# Mutating a minibinder against a Symmachiella BON domain protein

The target is a BON domain protein from Symmachiella, or possibly one domain of it.

Target sequence: MPGLVREDRKRNRLNSRDAEIEESVLENLRATSISFGESIACQCQDGRLVLTGTLPSYYHKQLAQEIAGQVEGVRVVINQIQVDFAKSSRPR

Starting binder, 89 residues: MLEEIRKLMRNWGPGEELEEKLAERGLAFSAEEREKNRSKTLEEALKMSDEELEEFVEELRVDPPEGFKGPTEEDRKKFKELVKKEKNQ

In silico complex, binder last:
């Protein structure tokens, strides 16, 4: 019981800072390209940022990782973005 | 012609100063990874129809943060021209 309660409180505090990091990362990605904002999601825990989504090139994937890494508080970027050259910005 | 396209693509991405700052934190792609990714990108571009290539090049239109380079409008036009020329060989 005590261990579960301690883990909850620690996660709640880190989640607040992690949520600020997530917002900053997404804001910077969107400023670079509207399709980044529509195609990329991120989740941050204790400064460990996971990027997911699908992008049309490795250039986009590299750019997204480097933008995310510039945000204060990001210690590690785990880039799980998939590259799909057939991806279009025209889904129905 | 392939090396000329690769030289063009090498101008895209973080400038030297930003790249070194990111590398110190373990957040930059290695030179080997970037070259492999450029080669894969070029391979796929050469397989595209003209219409697919046009769409692909339009997706490269980004507004990168300070310290990142390209691709500029001129870069995108030149990339498209060089790829079409290579496809015709």
């Amino acid at each position: 019981m005590p261990g579960l309660v301690r883990e909850d409180r620690k996660r709640n505090r880190l989640n607040s800072r992690d949520a600020e990091i997530e917002e900053s990362v997404l804001e910077n990605l969107r400023a670079t390209s509207i399709s980044f904002g529509e195609s990329i999601a991120c989740q941050c825990q204790d400064g460990r940022l996971v990027l997911t989504g699908t992008l049309p090139s490795y250039y986009h994937k590299q750019l997204a990782q480097e933008i995310a890494g510039q945000v204060e508080g990001v210690r590690v970027v785990i880039n799980q973005i998939q590259v799909d050259f057939a991806k279009s910005s025209r889904p129905r | 012609m392939l090396e000329e396209i690769r030289k063009l693509m090498r101008n895209w991405g973080p400038g030297e100063e930003l790249e070194e700052k990111l590398a110190e934190r373990g957040l930059a792609f290695s030179a080997e990874e970037r070259e492999k990714n450029r080669s894969k990108t070029l391979e796929e571009a050469l397989k595209m129809s003209d219409e697919e290539l046009e769409e692909f090049v339009e997706e490269l239109r980004v507004d990168p943060p300070e310290g990142f380079k390209g691709p500029t409008e001129e870069d995108r036009k030149k990339f498209k021209e060089l790829v079409k020329k290579e496809k015709n060989q």

The site centres on the target helix running from Tyr58 to Gln70. It also includes the preceding Pro56 and Ser57, a strand carrying Val76 and Val77, Phe85 near the C terminus, and Thr32. Nothing here is measured experimentally: all structures and binding effects are computational predictions. Each step mutates the parent sequence, the best design so far.

## The helix and its flanks

Step 1 introduces R34I in binder helix 3, with E59Q and L60M in helix 4. Against the parent sequence, the variant likely ties on binding. Ile34 only grazes target Gln62, as arginine does. Gln59 keeps the packing on target Pro56 and the backbone hydrogen bond to His60, while Met60 rests on target Tyr59 instead of His60. Position 60 stays hydrophobic, which may explain the tolerance.

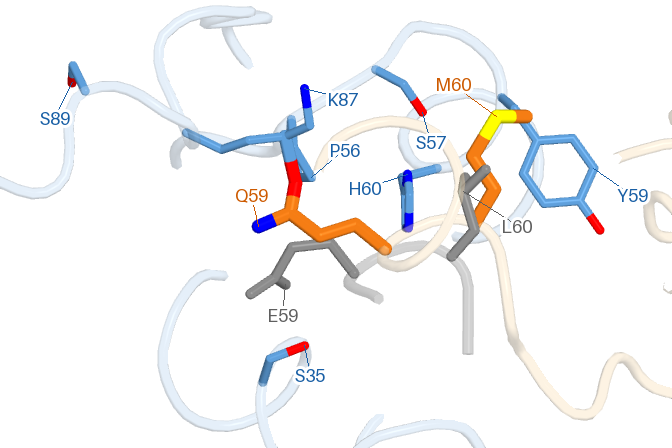
E59Q and L60M near target Pro56, Tyr59 and His60, with old side chains gray, new ones orange and target residues blue. In every panel, a dashed line is a polar contact in that particular model; the discussion ignores those that don't recur across predictions.

In step 2, the K40F and L60K variant has far poorer predicted recognition of the target. In the parent, Lys40 of helix 3 lies against target Tyr58 and Phe85, and Leu60 against target His60. The variant has no reliable pose. Putting a charge where leucine or methionine packs could be costly, but so could the bulky ring at 40.

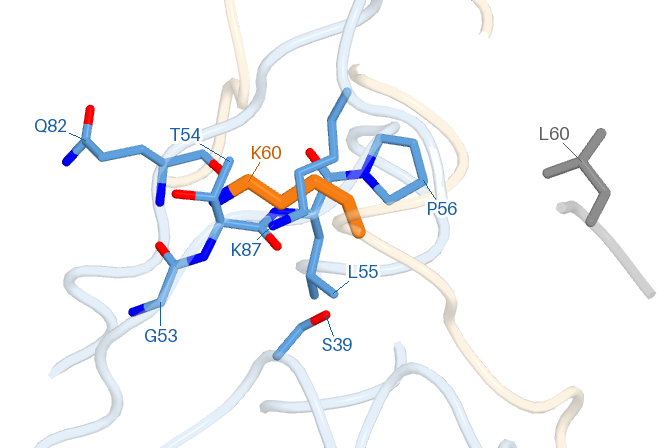
L60K laid onto the parent pose, near target Leu55 and Pro56.

Step 3 makes two loop mutations, L27V and F68Y, which render the binder neither more nor less potent in the prediction. The shorter Val27 keeps the backbone hydrogen bond to target Gln65 and packing on Gly69, but loses Val77. Tyr68 still covers target Leu63 and Glu66, reaches Tyr59, and hydrogen-bonds to Glu66. The gains and losses may offset each other.

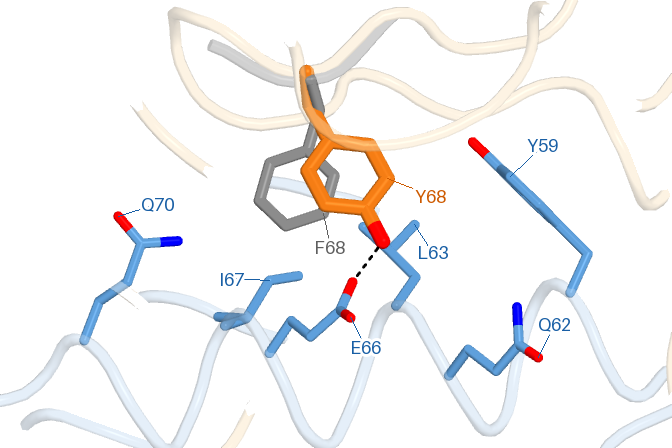
F68Y beside target Tyr59, Leu63 and Glu66.

## Around target Tyr58 and Phe85

In step 4, the E44L and F56E form is predicted to perform far worse than the parent sequence. Glu44 in helix 3 and Phe56 in helix 4 both originally pack on target Phe85, and Phe56 also meets Ser57. No dependable pose emerges. A carboxylate is probably a poor substitute for a ring in this aromatic patch, although Leu44 may share the blame.

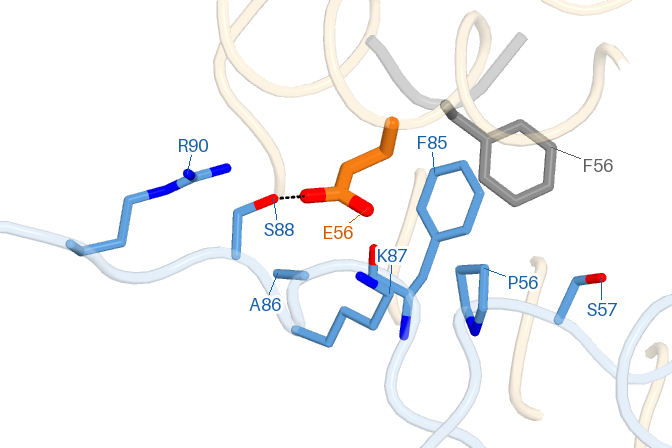
F56E beside target Ser57 and Phe85.

With N37L, T41L and D63H in step 5, the binder likely ranks far below the parent sequence. Asn37 and Thr41, in helix 3, originally sit against target Tyr58 and Phe85 respectively, while loop residue Asp63 pairs its backbone with that of target Thr32. The variant's placement is too uncertain to show which change matters.

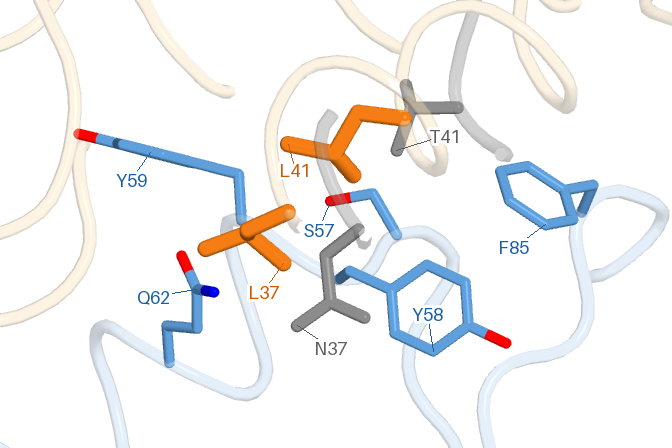
N37L and T41L laid onto the parent pose, near target Tyr58 and Phe85.

Given L18Y and E59K in step 6, the variant is expected to roughly equal the parent sequence in binding. Tyr18 in helix 2 packs on and hydrogen-bonds to target Gln70, which leucine hardly reaches. Lys59 retains the contacts with target Pro56 and His60 and adds Ser88. The charge reversal is probably tolerated because the hydrogen bond at 59 uses the binder's backbone.

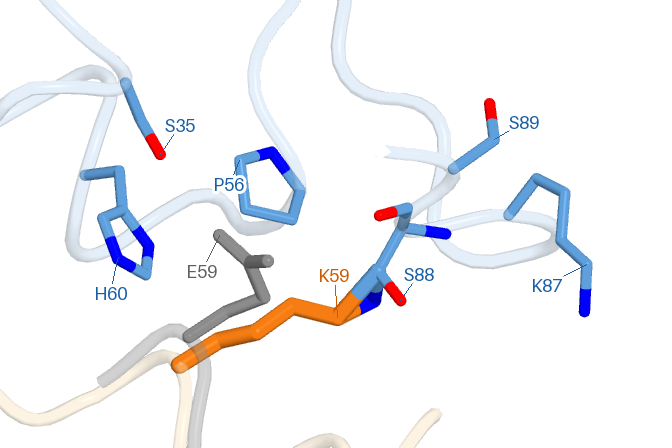
E59K near target Pro56, His60 and Ser88.

Step 7 pairs K40F with F56H and likely loses on binding by a wide margin. Both original side chains lean on target Phe85, and the variant cannot be placed with confidence. Histidine is smaller and more polar than phenylalanine, so it may cover the patch poorly. However, K40F has now appeared in two large losses and could account for both.

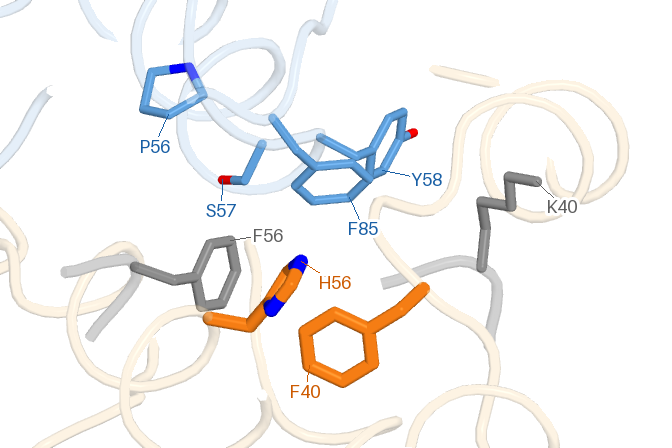
F56H and K40F around target Ser57, Tyr58 and Phe85.

## The helix face from Tyr59 to Gln70

In step 8, the R34Y, T41R and F68N variant shows much poorer predicted recognition. In the parent, Arg34 brushes target Gln62, Thr41 meets Phe85, and Phe68 covers Leu63 and Glu66. No trustworthy pose results. Asparagine removes a ring that tyrosine preserves, a plausible cost, but the two larger side chains in helix 3 could also interfere.

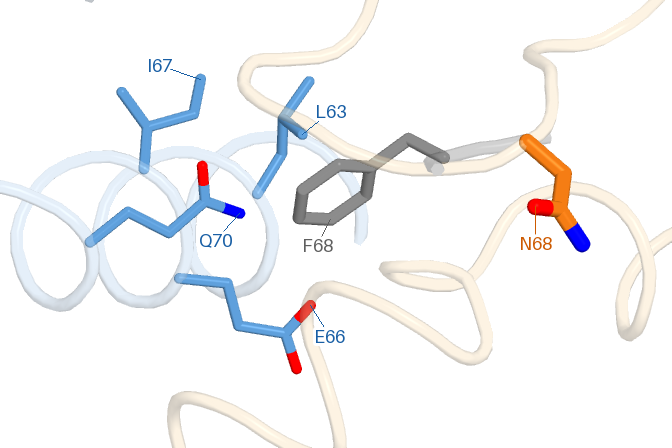
F68N laid onto the parent pose, near target Leu63, Glu66 and Ile67.

Step 9 combines P14R, N37F and E59H, which are predicted to render the binder far less potent. Loop residue Pro14 originally touches target Glu66, Asn37 touches Tyr58, and Glu59 meets Pro56 and His60. Without a credible pose, contacts cannot explain the drop, though both hydrophobic replacements of Asn37 have now accompanied large losses.

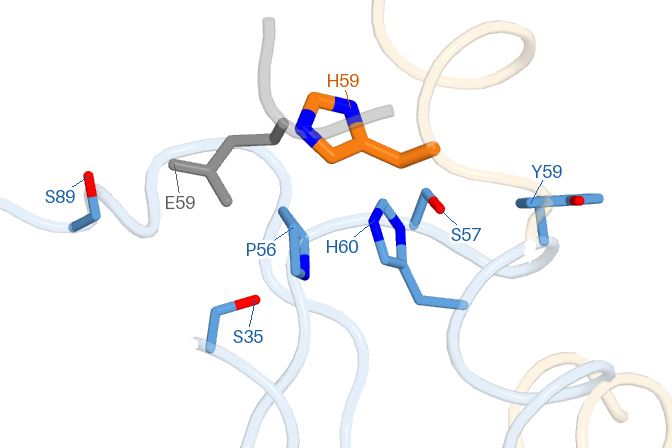
E59H laid onto the parent pose, near target Pro56 and His60.

In step 10, the R25Q, F68Y and G70W form performs on a par with the parent sequence in the model. Gln25 in helix 2 gives up arginine's hydrogen bonds to the backbone of target Gly69 and Val74. Tyr68 again bonds to target Glu66. Loop residue Trp70 trades glycine's backbone bond to target Tyr59 for packing on Tyr59 and Leu63, while binder Pro71 loses contact with Tyr59. New packing may compensate for the lost bonds.

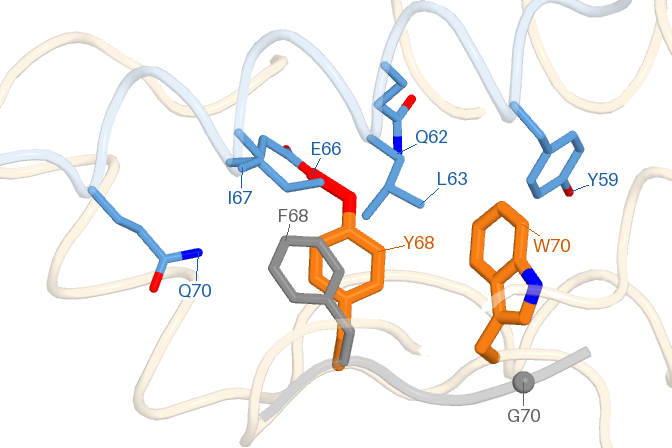
F68Y and G70W against target Tyr59, Leu63 and Glu66.

## Target Ser57 to Gln62 and the neighbouring strand

With F29L and F56Y in step 11, the binder likely ranks alongside the parent sequence. Loop residue Phe29 packs on target Gln62 and Gln65, whereas leucine only skims Gln62, at little apparent cost. Tyr56 keeps the contacts with target Ser57 and Phe85. Set beside the glutamate and histidine variants, this suggests that position 56 suits a six-membered aromatic ring.

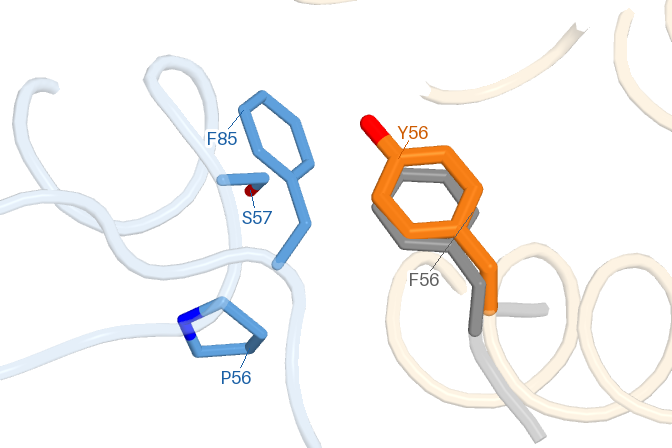
F56Y against target Ser57 and Phe85.

Given E19A, T41D and E59A in step 12, the variant is expected to far surpass the parent sequence in binding. Position 19, in helix 2, has no steady target contact before or after. Ala59 loses the packing on target Pro56 but keeps its backbone bond to His60. Where Thr41 touches target Phe85, Asp41 packs on Ser57 and Tyr58 and hydrogen-bonds to the backbone of Tyr58 and Tyr59.

Those two residues begin a helix, where free backbone NH groups suit a short, negatively charged side chain. Asp41 is therefore the likeliest contributor, though it is not tested alone. Binder Asn37 also gains a hydrogen bond to target Gln62, while binder Arg25 loses its bonds to Gly69 and Val74. All three mutations enter the parent sequence.

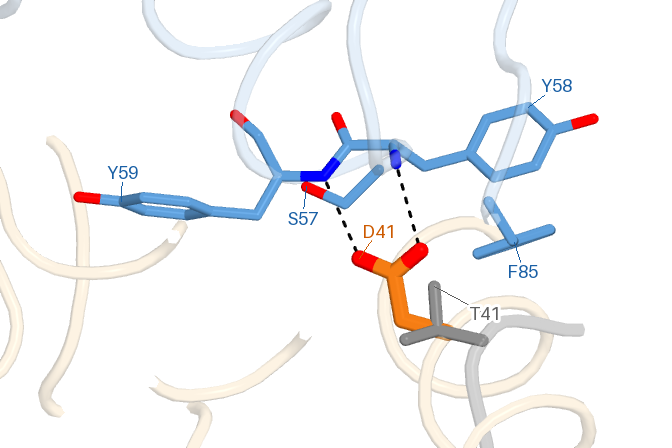
T41D beside target Ser57, Tyr58 and Tyr59.

Step 13, with A28P and D41Q, likely loses heavily on binding against this new parent. Loop residue Ala28 has only glancing contact with target Gln65 and Glu66, while Asp41 bonds to the start of the helix. The variant has no well-defined pose. Glutamine is longer and uncharged, so it may fit poorly, but proline could also distort the loop.

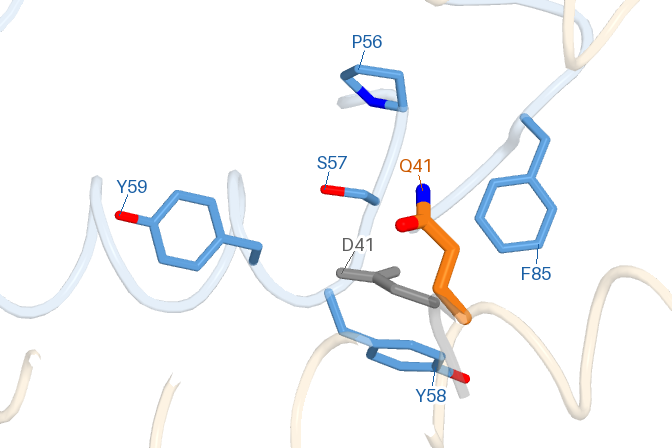
D41Q near target Ser57, Tyr58 and Tyr59.

In step 14, the L27R and E55K variant has essentially intact predicted recognition. Leu27 packs on target Val76 in the current parent, whereas Arg27 stretches along Val74 to Val77 and hydrogen-bonds to the backbone of Gly69 and Val74. In helix 4, Lys55 loses glutamate's packing on target Ser89 and just reaches Ser88. The cost of desolvating arginine may cancel the value of its extra contacts.

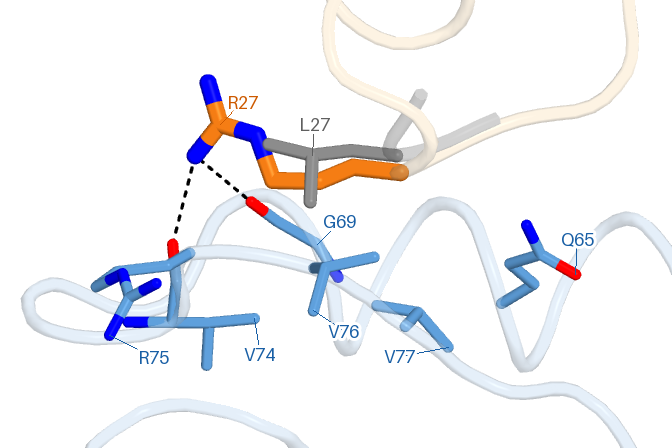
L27R along target Gly69 and Val74 to Val77.

Step 15 introduces K40V, D41F and P65Y, which render the binder far less potent in the prediction. Val40 scarcely reaches target Tyr58, where lysine packs. Phe41 touches target Ser57 and Tyr59 but cannot make aspartate's hydrogen bonds. Loop residue Tyr65 bonds to target Asn28 instead of packing on Ile67 as proline does. Binder Met48 and Phe56 also lose target Phe85, and Ala59 loses its bond to His60, suggesting that this whole side loosens.

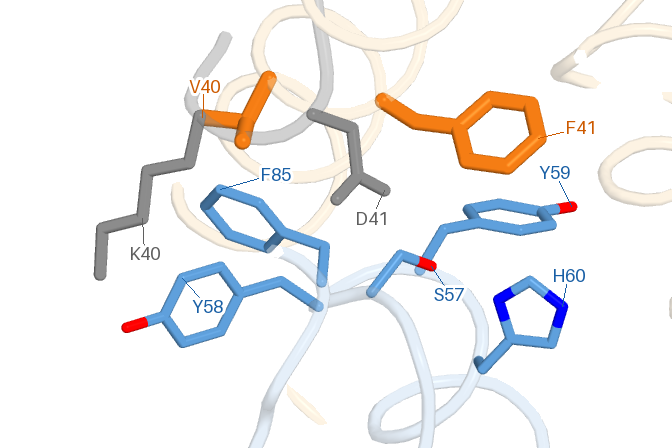
D41F and K40V near target Ser57, Tyr58 and Tyr59.

## Along the central target helix

In step 16, the P14F and K87R form is predicted to perform better than the parent sequence. Pro14 touches only target Glu66, whereas Phe14 spreads over Leu63, Glu66 and Ile67. Binder Leu22 gains target Gln70, and binder Phe68 loses Ile67. Position 87, in helix 5, has no steady contact either way, so the gain plausibly comes from the ring covering hydrophobic surface, though the mutations are not separated. Both are carried forward.

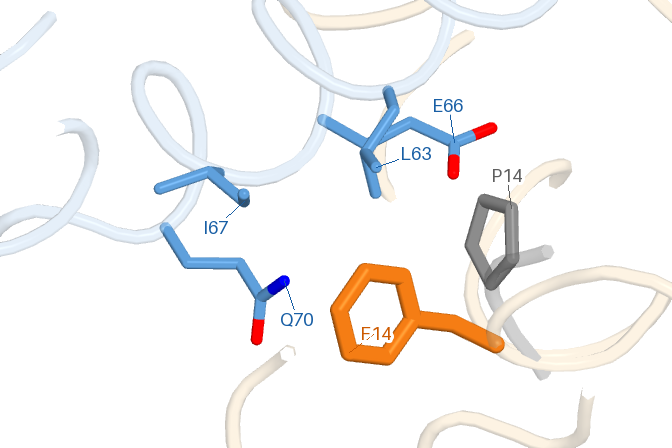
P14F against target Leu63, Glu66 and Ile67.

With R34I, D41Q and E52Q in step 17, the binder likely ranks far below the parent sequence. Ile34 packs on target Gln62 as arginine does, while Gln52 in helix 4 loses glutamate's contact with target Ser89. Gln41 keeps the backbone bond to target Tyr58 but loses the one to Tyr59, along with aspartate's packing. Binder Asn37 no longer bonds to target Gln62. Since R34I is tolerated in step 1 and D41Q accompanies another large loss, position 41 is the leading suspect.

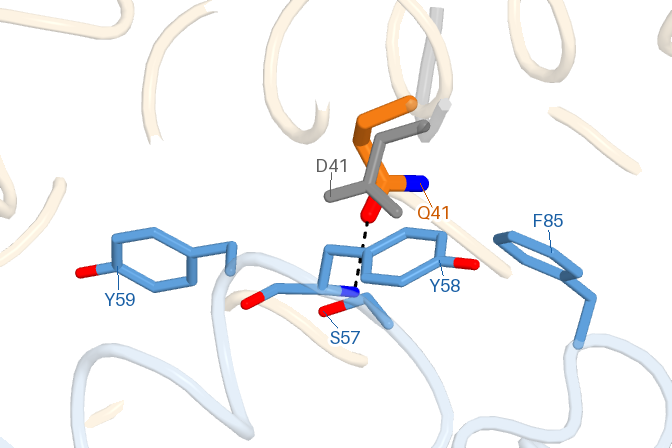
D41Q beside target Ser57, Tyr58 and Tyr59.

## What the target wants

The best design is the one from step 16, carrying P14F, E19A, T41D, E59A and K87R. Its predicted binding is far better than that of the starting binder, and its interface is modelled with confidence.

Final sequence: MLEEIRKLMRNWGFGEELAEKLAERGLAFSAEEREKNRSKDLEEALKMSDEELEEFVEALRVDPPEGFKGPTEEDRKKFKELVKKERNQ

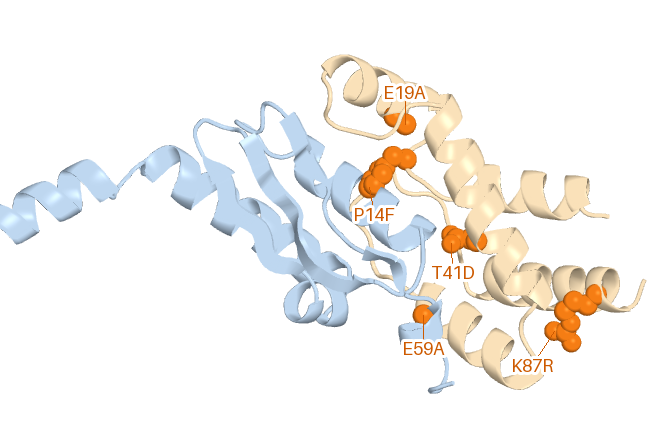
The final complex, with the target pale blue, the binder pale orange and side chains that differ from the start as orange spheres.

The predictions favor aspartate at binder position 41, bonding to the backbone of target Tyr58 and Tyr59, with Asn37 and Lys40 alongside on Tyr58. They favor phenylalanine at 14 over target Leu63 and Ile67, phenylalanine or tyrosine at 68 on Leu63 and at 56 on Phe85, and leucine or methionine at 60 near Tyr59. Binder positions 59 and 63 supply backbone hydrogen bonds to target His60 and Thr32. Positions 27 and 59 accept varied side chains, and extra contacts there bring no evident gain.

The predictions argue against larger side chains at 41, hydrophobic replacements at 37 and 40, and small polar or charged residues at 56, 60 and 68. Because every step changes several residues, each of these preferences remains an inference.